# Reading a minibinder interface with Immunity protein 22

A phenylalanine on a β-strand of Immunity protein 22, from Bacillota, does double duty. Its ring meets side chains of a 63-residue minibinder, while its backbone hydrogen-bonds to the binder's backbone. All structures and outcomes here are computed predictions, untested by experiment.

Target sequence: MKTYYVWIGTFEECDFEEYWDNETYENETELWKKGQRAKPGEDLKCGFCKEMGLEEFDKKDFWFSVRTSLCNTRELAKDYIADLDEFERKCKEKGILEGNVIWGVSVDDFPDLEPEACGSMAYVGEVEC

Starting binder: MRRLTRRERAEARGRAAFRRYRRLRRFSQRVTVTLELPSGSITLDSDDLDEVEAALDRFLAAQ

A model of the two together, with the target as the first chain:
């Protein structure tokens, strides 16, 4: 089992891909490093990378579970979280009752992340998966 | 103009769920997308996109 920073959110369908898709920014960054393009602006970053101050993301250890309908936190987490009782308790302590997206980012890959800086999703905590 | 039938709505939602799953798989190997319909749900979670599409097609045909 590994430990992940875990968030729960609620996204409209059209907002979802913009939040995680950092491909354009990362491709332009590679061209900049090769001297072929100007340094890309922050506006090309995906939503998550903008909020967290990250440059790259798509090659790290993370996971998603996405639903087409809102569901309670236990149901949302069931495929990834080892201790669902403890997870649900953490959610209730923070007033997180439901969502349609849950996701985790490896603590090992981002040991100095400030997960509360994420404004678009509710941070649950460090969770064993 | 013409309203979509229940089956046509389910098919449209299925195609959207598959497109979303495929796009997310570009970023992560660990992605789950669950399509919920009034009659049931299907979870898309395999790295074999052809299998995922076929399973989704069977699920939609049964609706």
């Amino acid at each position: 089992m590994k430990t992940y920073y875990v968030w729960i959110g609620t996204f409209e369908e059209c907002d979802f891909e913009e939040y995680w898709d950092n491909e354009t920014y990362e491709n332009e960054t590679e061209l900049w490093k090769k001297g072929q393009r100007a340094k890309p602006g922050e506006d090309l970053k995906c939503g998550f990378c903008k909020e967290m101050g990250l440059e790259e993301f798509d090659k790290k250890d993370f996971w998603f579970s996405v639903r087409t309908s809102l569901c309670n936190t236990r149901e949302l987490a069931k495929d990834y979280i080892a201790d669902l009782d403890e997870f649900e308790r953490k959610c209730k302590e923070k007033g997180i009752l439901e969502g349609n997206v849950i996701w985790g980012v490896s603590v090992d890959d981002f040991p100095d992340l400030e997960p509360e800086a994420c404004g678009s999703m509710a941070y649950v905590g460090e969770v064993e998966c | 103009m013409r309203r979509l039938t229940r089956r046509e709505r389910a098919e449209a939602r299925g195609r959207a769920a598959f497109r979303r799953y495929r796009r997310l798989r570009r970023f992560s190997q660990r992605v789950t997308v669950t399509l919920e319909l009034p009659s049931g749900s299907i979870t898309l979670d395999s790295d074999d996109l052809d299998e995922v599409e076929a399973a989704l097609d069977r699920f939609l045909a049964a609706q």

That phenylalanine is target F64. The binder's first strand pairs with the backbone of target F64, V66 and T68. Its first helix lies against target F16 and several acidic residues, and the connecting loop reaches target F62, W63 and Y80. Each mutant is made from and compared with the baseline, meaning the best design so far.

## T34K

Is complex formation favoured or disfavoured by T34K?

Result: Neither; predicted formation is about the same, so the baseline stays.

On the binder's strand, lysine keeps threonine's backbone hydrogen bonds to target V66 and T68. It gains a salt bridge to target E75 but sits near the positive target residues R67 and K78. Attraction and repulsion may cancel.

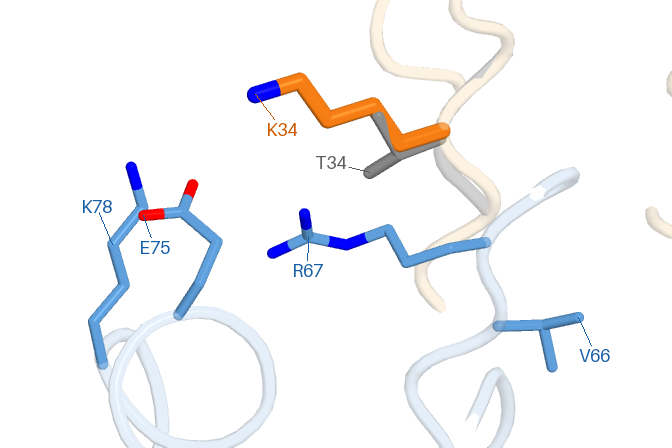
T34K beside target V66, R67, E75 and K78, with the old side chain gray, the new one orange and target residues blue. These views use one predicted model apiece and draw its polar contacts as dashes; some don't hold up in repeat predictions, and the text doesn't count them.

## L24M, F27N and R30P

Would you keep or drop the mutant with L24M, F27N and R30P?

Result: Drop it; predicted binding suffers badly.

In the baseline helix, L24 touches target F16 and F64, and F27 touches target D21 and F62. Loop residue R30 rests against target W63 and Y80, hydrogen-bonds to target Y4 and pairs with target D61. The mutant cannot be placed reliably. Proline lacks an amide hydrogen and could disturb backbone pairing with target F64, but any of the changes may contribute.

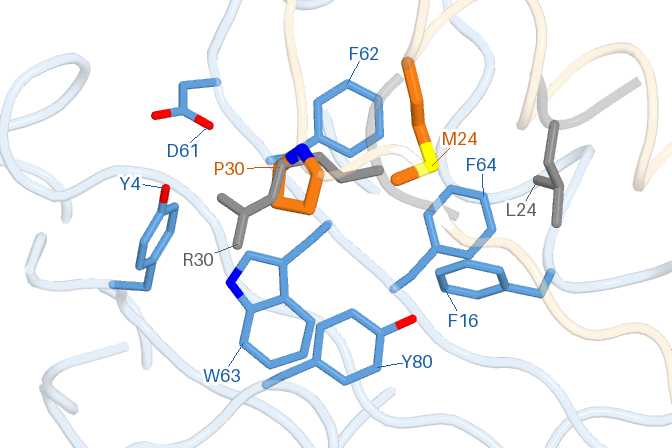
R30P and L24M, with target Y4, F16, D61, F62, W63, F64 and Y80.

## S28L, R30L and T34Y

Do S28L, R30L and T34Y make a stronger or weaker binder than the baseline?

Result: Much weaker, as modelled.

The loop loses the S28 hydroxyl, in a residue that hydrogen-bonds to the target F62 backbone, and the R30 charge that pairs with target D61. The strand gains a bulky ring near target R67. No dependable complex emerges, so lost polar contacts are only a possible explanation.

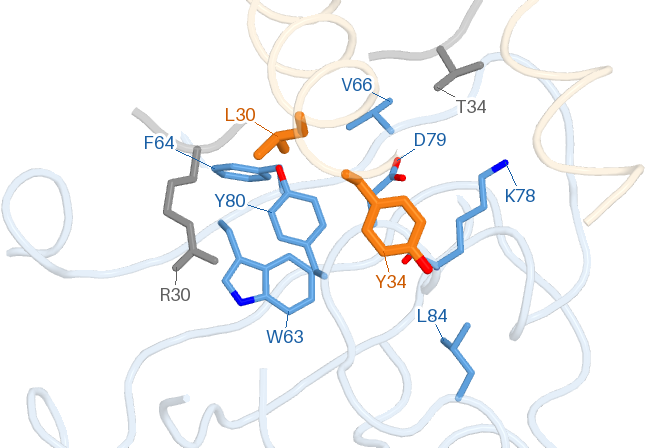
R30L and T34Y laid onto the baseline pose, with target W63, F64, V66, K78, D79, Y80 and L84.

## L24F, R26D and R30W

In the model, do L24F, R26D and R30W tighten or loosen the complex?

Result: Neither; it holds about as well, and the baseline stays.

Binder F24 reaches target E17, W20, F64 and V66, while binder D26 gives up the salt bridge to target E23. Binder W30 loses arginine's links to target Y4 and D61 but still lies against target W63 and Y80. Broader packing may offset the polar losses.

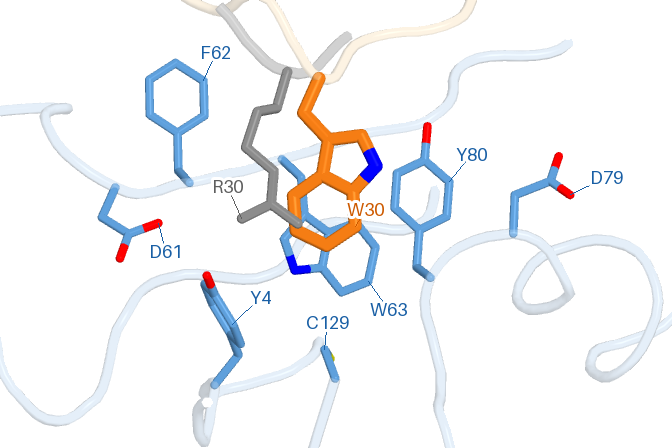
R30W, with target Y4, D61, F62, W63, D79, Y80 and C129.

## S28N

Does S28N favour or disfavour complex formation?

Result: It disfavours formation in the prediction.

Loop residue S28 tucks against target F62 and F64 and hydrogen-bonds to the former's backbone. With asparagine, the binder's placement becomes uncertain. Asparagine is also polar, so its extra size or different bonding geometry is the likely problem.

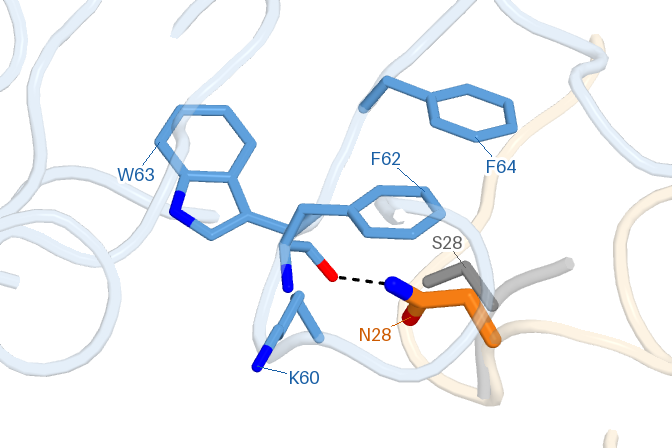
S28N, with target K60, F62, W63 and F64.

## R20I, L24F and V33A

Is the mutant with R20I, L24F and V33A one to keep or drop?

Result: Drop it; computed binding falls sharply.

In the baseline, R20 lies along target E13 and F16, L24 meets target F16 and F64, and V33 only grazes target V66. The mutant's contacts cannot be trusted. L24F is tolerated in the earlier combination, which casts suspicion on R20I or V33A without isolating either.

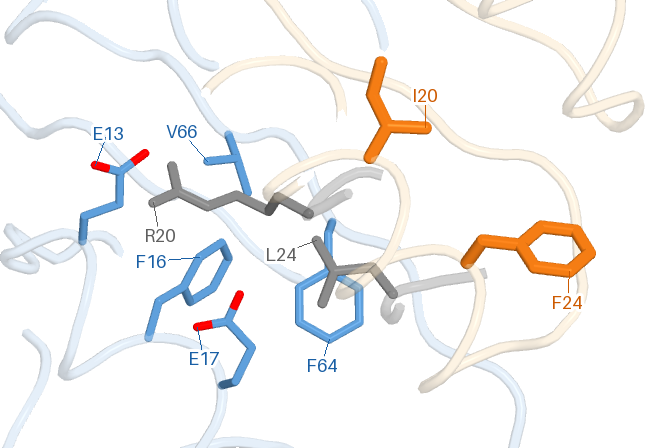
R20I and L24F laid onto the baseline pose, with target E13, F16, E17, F64 and V66.

## L35F

Is L35F a stronger or weaker binder than the baseline?

Result: Neither; it is predicted to be about on par and is not adopted.

Both side chains at this strand position touch target T68, and the ring finds no new partner. Binder R13 loses its hydrogen bond to that threonine with no evident net cost.

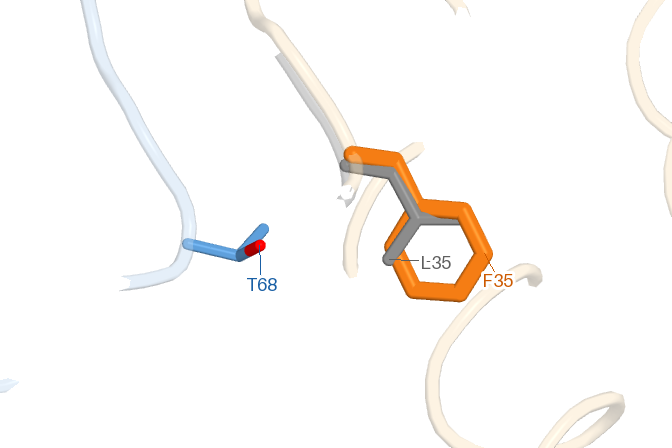
L35F, with target T68.

## R23P

Does R23P tighten or loosen the modelled complex?

Result: It loosens the modelled complex.

Binder R23 lies against target E17 and forms a salt bridge with target D21. Proline removes the charge and tends to break helices, so it may also displace neighbouring contacts. The mutant settles into no reliable arrangement that could confirm this.

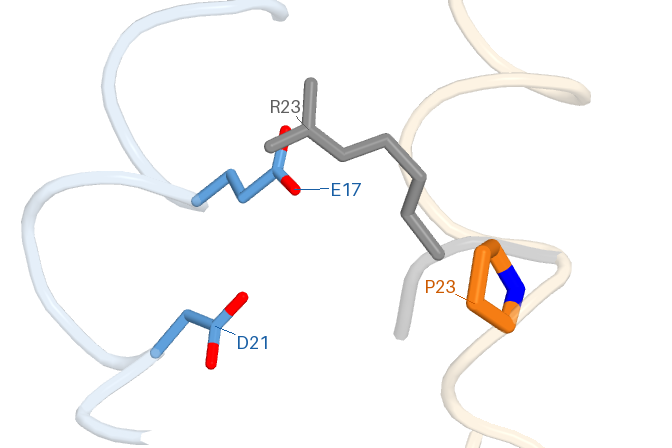
R23P, with target E17 and D21.

## R26P, F27N and R30K

Is complex formation favoured or disfavoured by R26P, F27N and R30K?

Result: Disfavoured, according to the model.

The helix gains a proline and loses both the charge that pairs with target E23 and the ring that meets target F62. In the loop, lysine keeps arginine's charge but lacks its flat guanidinium group. The binding geometry is unresolved, and these effects cannot be separated.

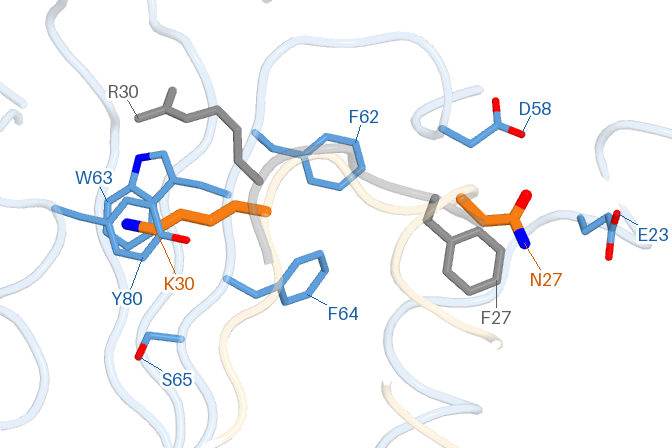
R30K and F27N laid onto the baseline pose, with target E23, D58, F62, W63, F64, S65 and Y80.

## R25L, T32H and E36D

Would you keep or drop the mutant with R25L, T32H and E36D?

Result: Keep it; predicted binding improves, and all three changes enter the baseline.

Binder H32 preserves the strand pairing, touches target S65, D79 and Y80, and hydrogen-bonds to target D79 instead of Y80. The shorter D36 retains the salt bridge to target R67 and settles against target S69. Binder position 25 has no lasting target contact before or after. No single change can take the credit.

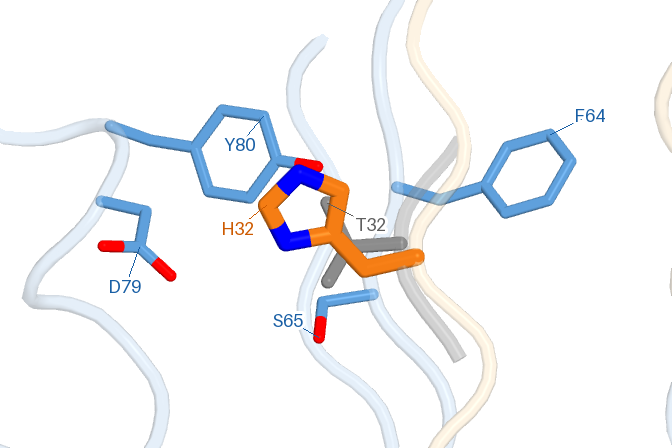
T32H, with target F64, S65, D79 and Y80.

## R23L

Does R23L make a stronger or weaker binder than the baseline?

Result: Stronger in the prediction, so it becomes the baseline.

Leucine gives up the salt bridge to target D21 but nestles among target F16, E17, W20 and D21. Nearby, binder R19 gains a salt bridge to target E17, and binder V33 closes onto target V66. A helix-friendly, nonpolar side chain seems to suit the aromatic rings between these acidic residues.

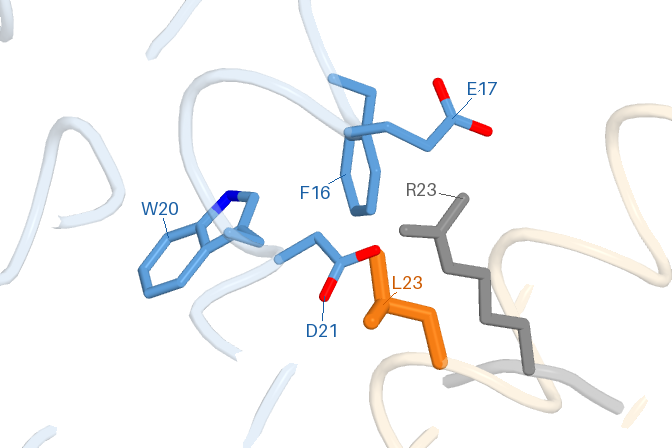
R23L, with target F16, E17, W20 and D21.

## H32T

In the model, does H32T tighten or loosen the complex?

Result: Neither; modelled binding is about level, and H32 stays.

Threonine keeps the backbone bonds to target F64 and V66, and replaces histidine's packing against target Y80 with hydrogen bonds to target S65 and Y80. This reversal suggests that the earlier gain owes more to R25L or E36D, although the background now differs.

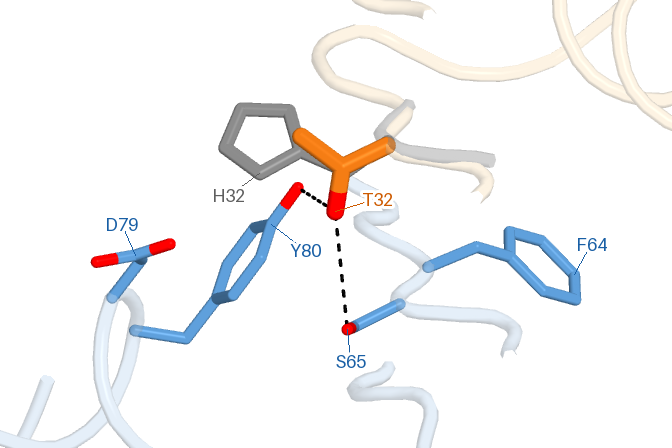
H32T, with target F64, S65, D79 and Y80.

## D36H

Does D36H favour or disfavour complex formation?

Result: Formation is predicted to be strongly disfavoured.

Strand residue D36 pairs with target R67, touches target S69 and bonds through its backbone to target T68. Histidine removes the negative charge, and the model no longer finds a convincing fit. Since glutamate and aspartate both make the salt bridge, charge probably matters here.

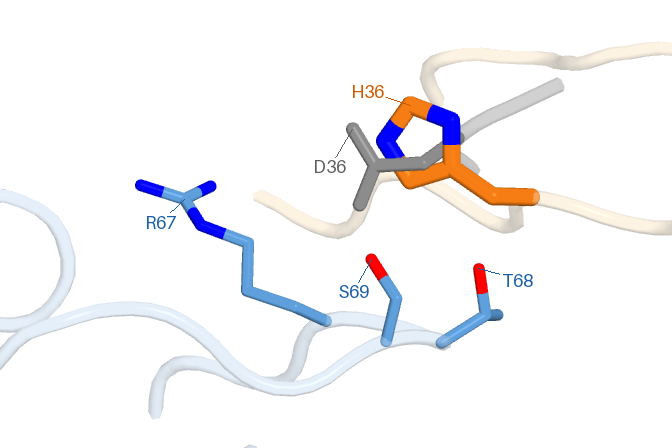
D36H, with target R67, T68 and S69.

## R30M

Would you keep R30M or drop it?

Result: Drop it; expected binding suffers greatly.

Methionine is long but cannot reproduce arginine's polar links to target Y4 and D61, and the mutant has no trustworthy placement. Tryptophan also lacks those links, yet is tolerated alongside L24F and R26D. Perhaps a flat group against target W63 and Y80 is what counts, or those companion changes compensate.

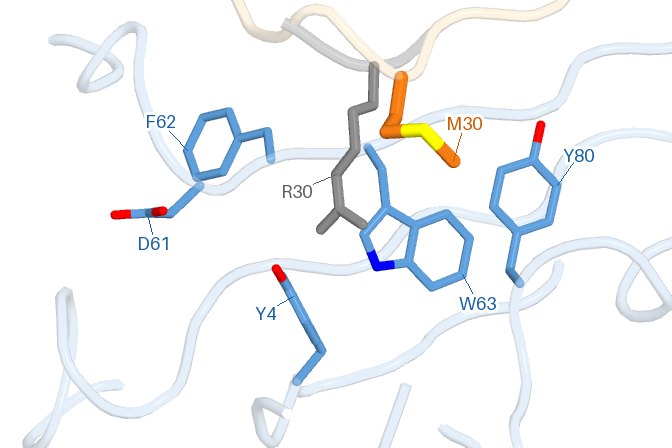
R30M, with target Y4, D61, F62, W63 and Y80.

## L23F

Is L23F a stronger or weaker binder than the baseline?

Result: Far weaker, by prediction.

Phenylalanine still touches target F16, E17 and D21 but misses target W20. The binder also loses its links from R19 to target E17, from R20 to the target E12 backbone and from V33 to target V66. The ring may be too bulky to seat as leucine does.

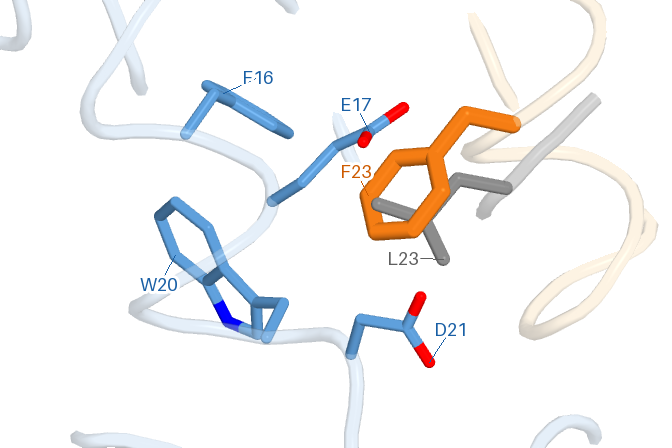
L23F, with target F16, E17, W20 and D21.

## R13K, Q29E and D36E

Do R13K, Q29E and D36E tighten or loosen the computed complex?

Result: They loosen it in the model.

On the helix, K13 loses arginine's hydrogen bond to target T68. On the strand, E36 keeps the salt bridge to target R67 but trades packing against target S69 for a bond to its backbone. Loop residue E29 only brushes target K59. The lost hydrogen bond may matter, but it is not tested alone.

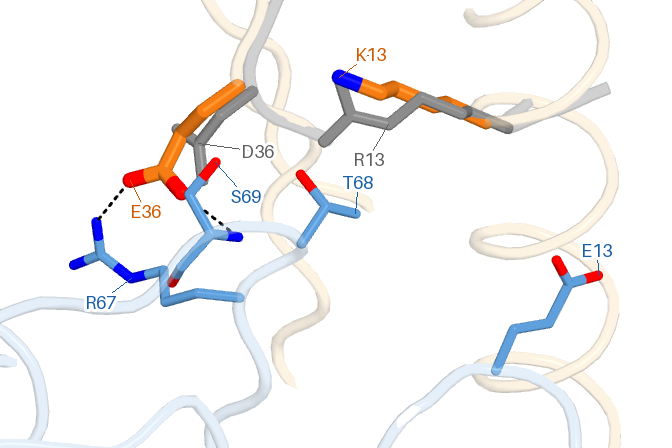
D36E and R13K, with target E13, R67, T68 and S69.

## Q29E

Is complex formation favoured or disfavoured by Q29E alone?

Result: Favoured in the prediction, and E29 joins the baseline.

Binder Q29 skims target F62, and E29 has no persistent partner, so direct contacts do not explain the gain. Binder F27 newly reaches target C49, while L23 loses target W20 and R26 loses its salt bridge to target D21. The outcome points to R13K, D36E or both as the previous mutant's liability.

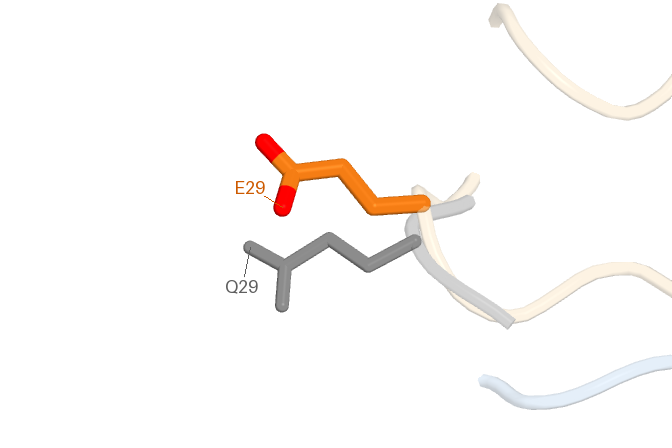
Q29E, with no target residue close enough to be drawn.

## H32S

Is H32S one to keep or drop?

Result: Either way; predicted binding hardly shifts, so H32 stays.

Serine loses histidine's contacts with target S65 and D79 and hydrogen-bonds to target Y80, while binder R30 loses its hydrogen bonds to target Y4 and Y80. Backbone pairing with target F64 and V66 persists and appears to be this position's main job.

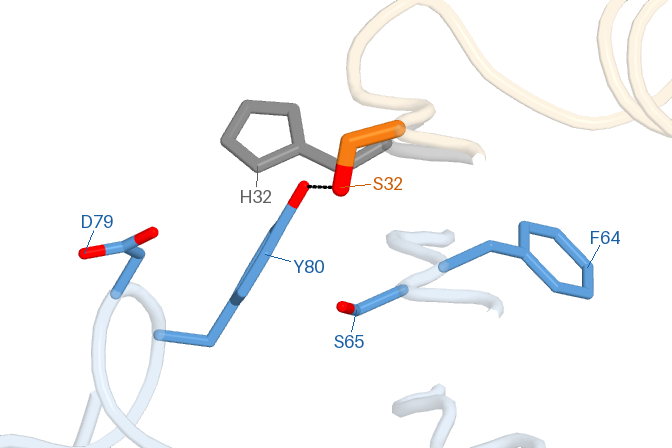
H32S, with target F64, S65, D79 and Y80.

## The resulting design

The best design carries R23L, R25L, Q29E, T32H and E36D. It is predicted to bind far better than the start, with a confidently modelled interface.

Final binder: MRRLTRRERAEARGRAAFRRYRLLLRFSERVHVTLDLPSGSITLDSDDLDEVEAALDRFLAAQ

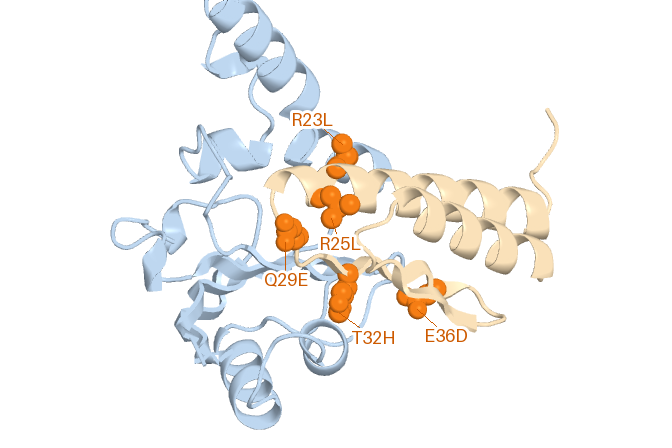
The whole final complex, with the target pale blue, the binder pale orange and side chains that differ from the start as orange spheres.

## What this target wants

The predictions favour a binder whose backbone, at positions 30 to 36, pairs with target F64, V66 and T68. Binder position 32 accepts histidine, threonine or serine, 34 tolerates lysine, and 35 tolerates phenylalanine. Position 36 does best with an acid facing target R67, and poorly with histidine.

On the binder's helix, they favour leucine at 23 over arginine, phenylalanine or proline. Binder L24 and F27 cover the aromatic patch around target W20 and F64, while R19 and R26 meet flanking target acids and R13 reaches target T68 and S69.

In the binder's loop, they favour a small serine at 28, glutamate at 29 for reasons that remain unclear, and arginine at 30 against target D61, W63 and Y80. They argue against enlarging position 28, putting methionine at 30 or introducing proline into the helix.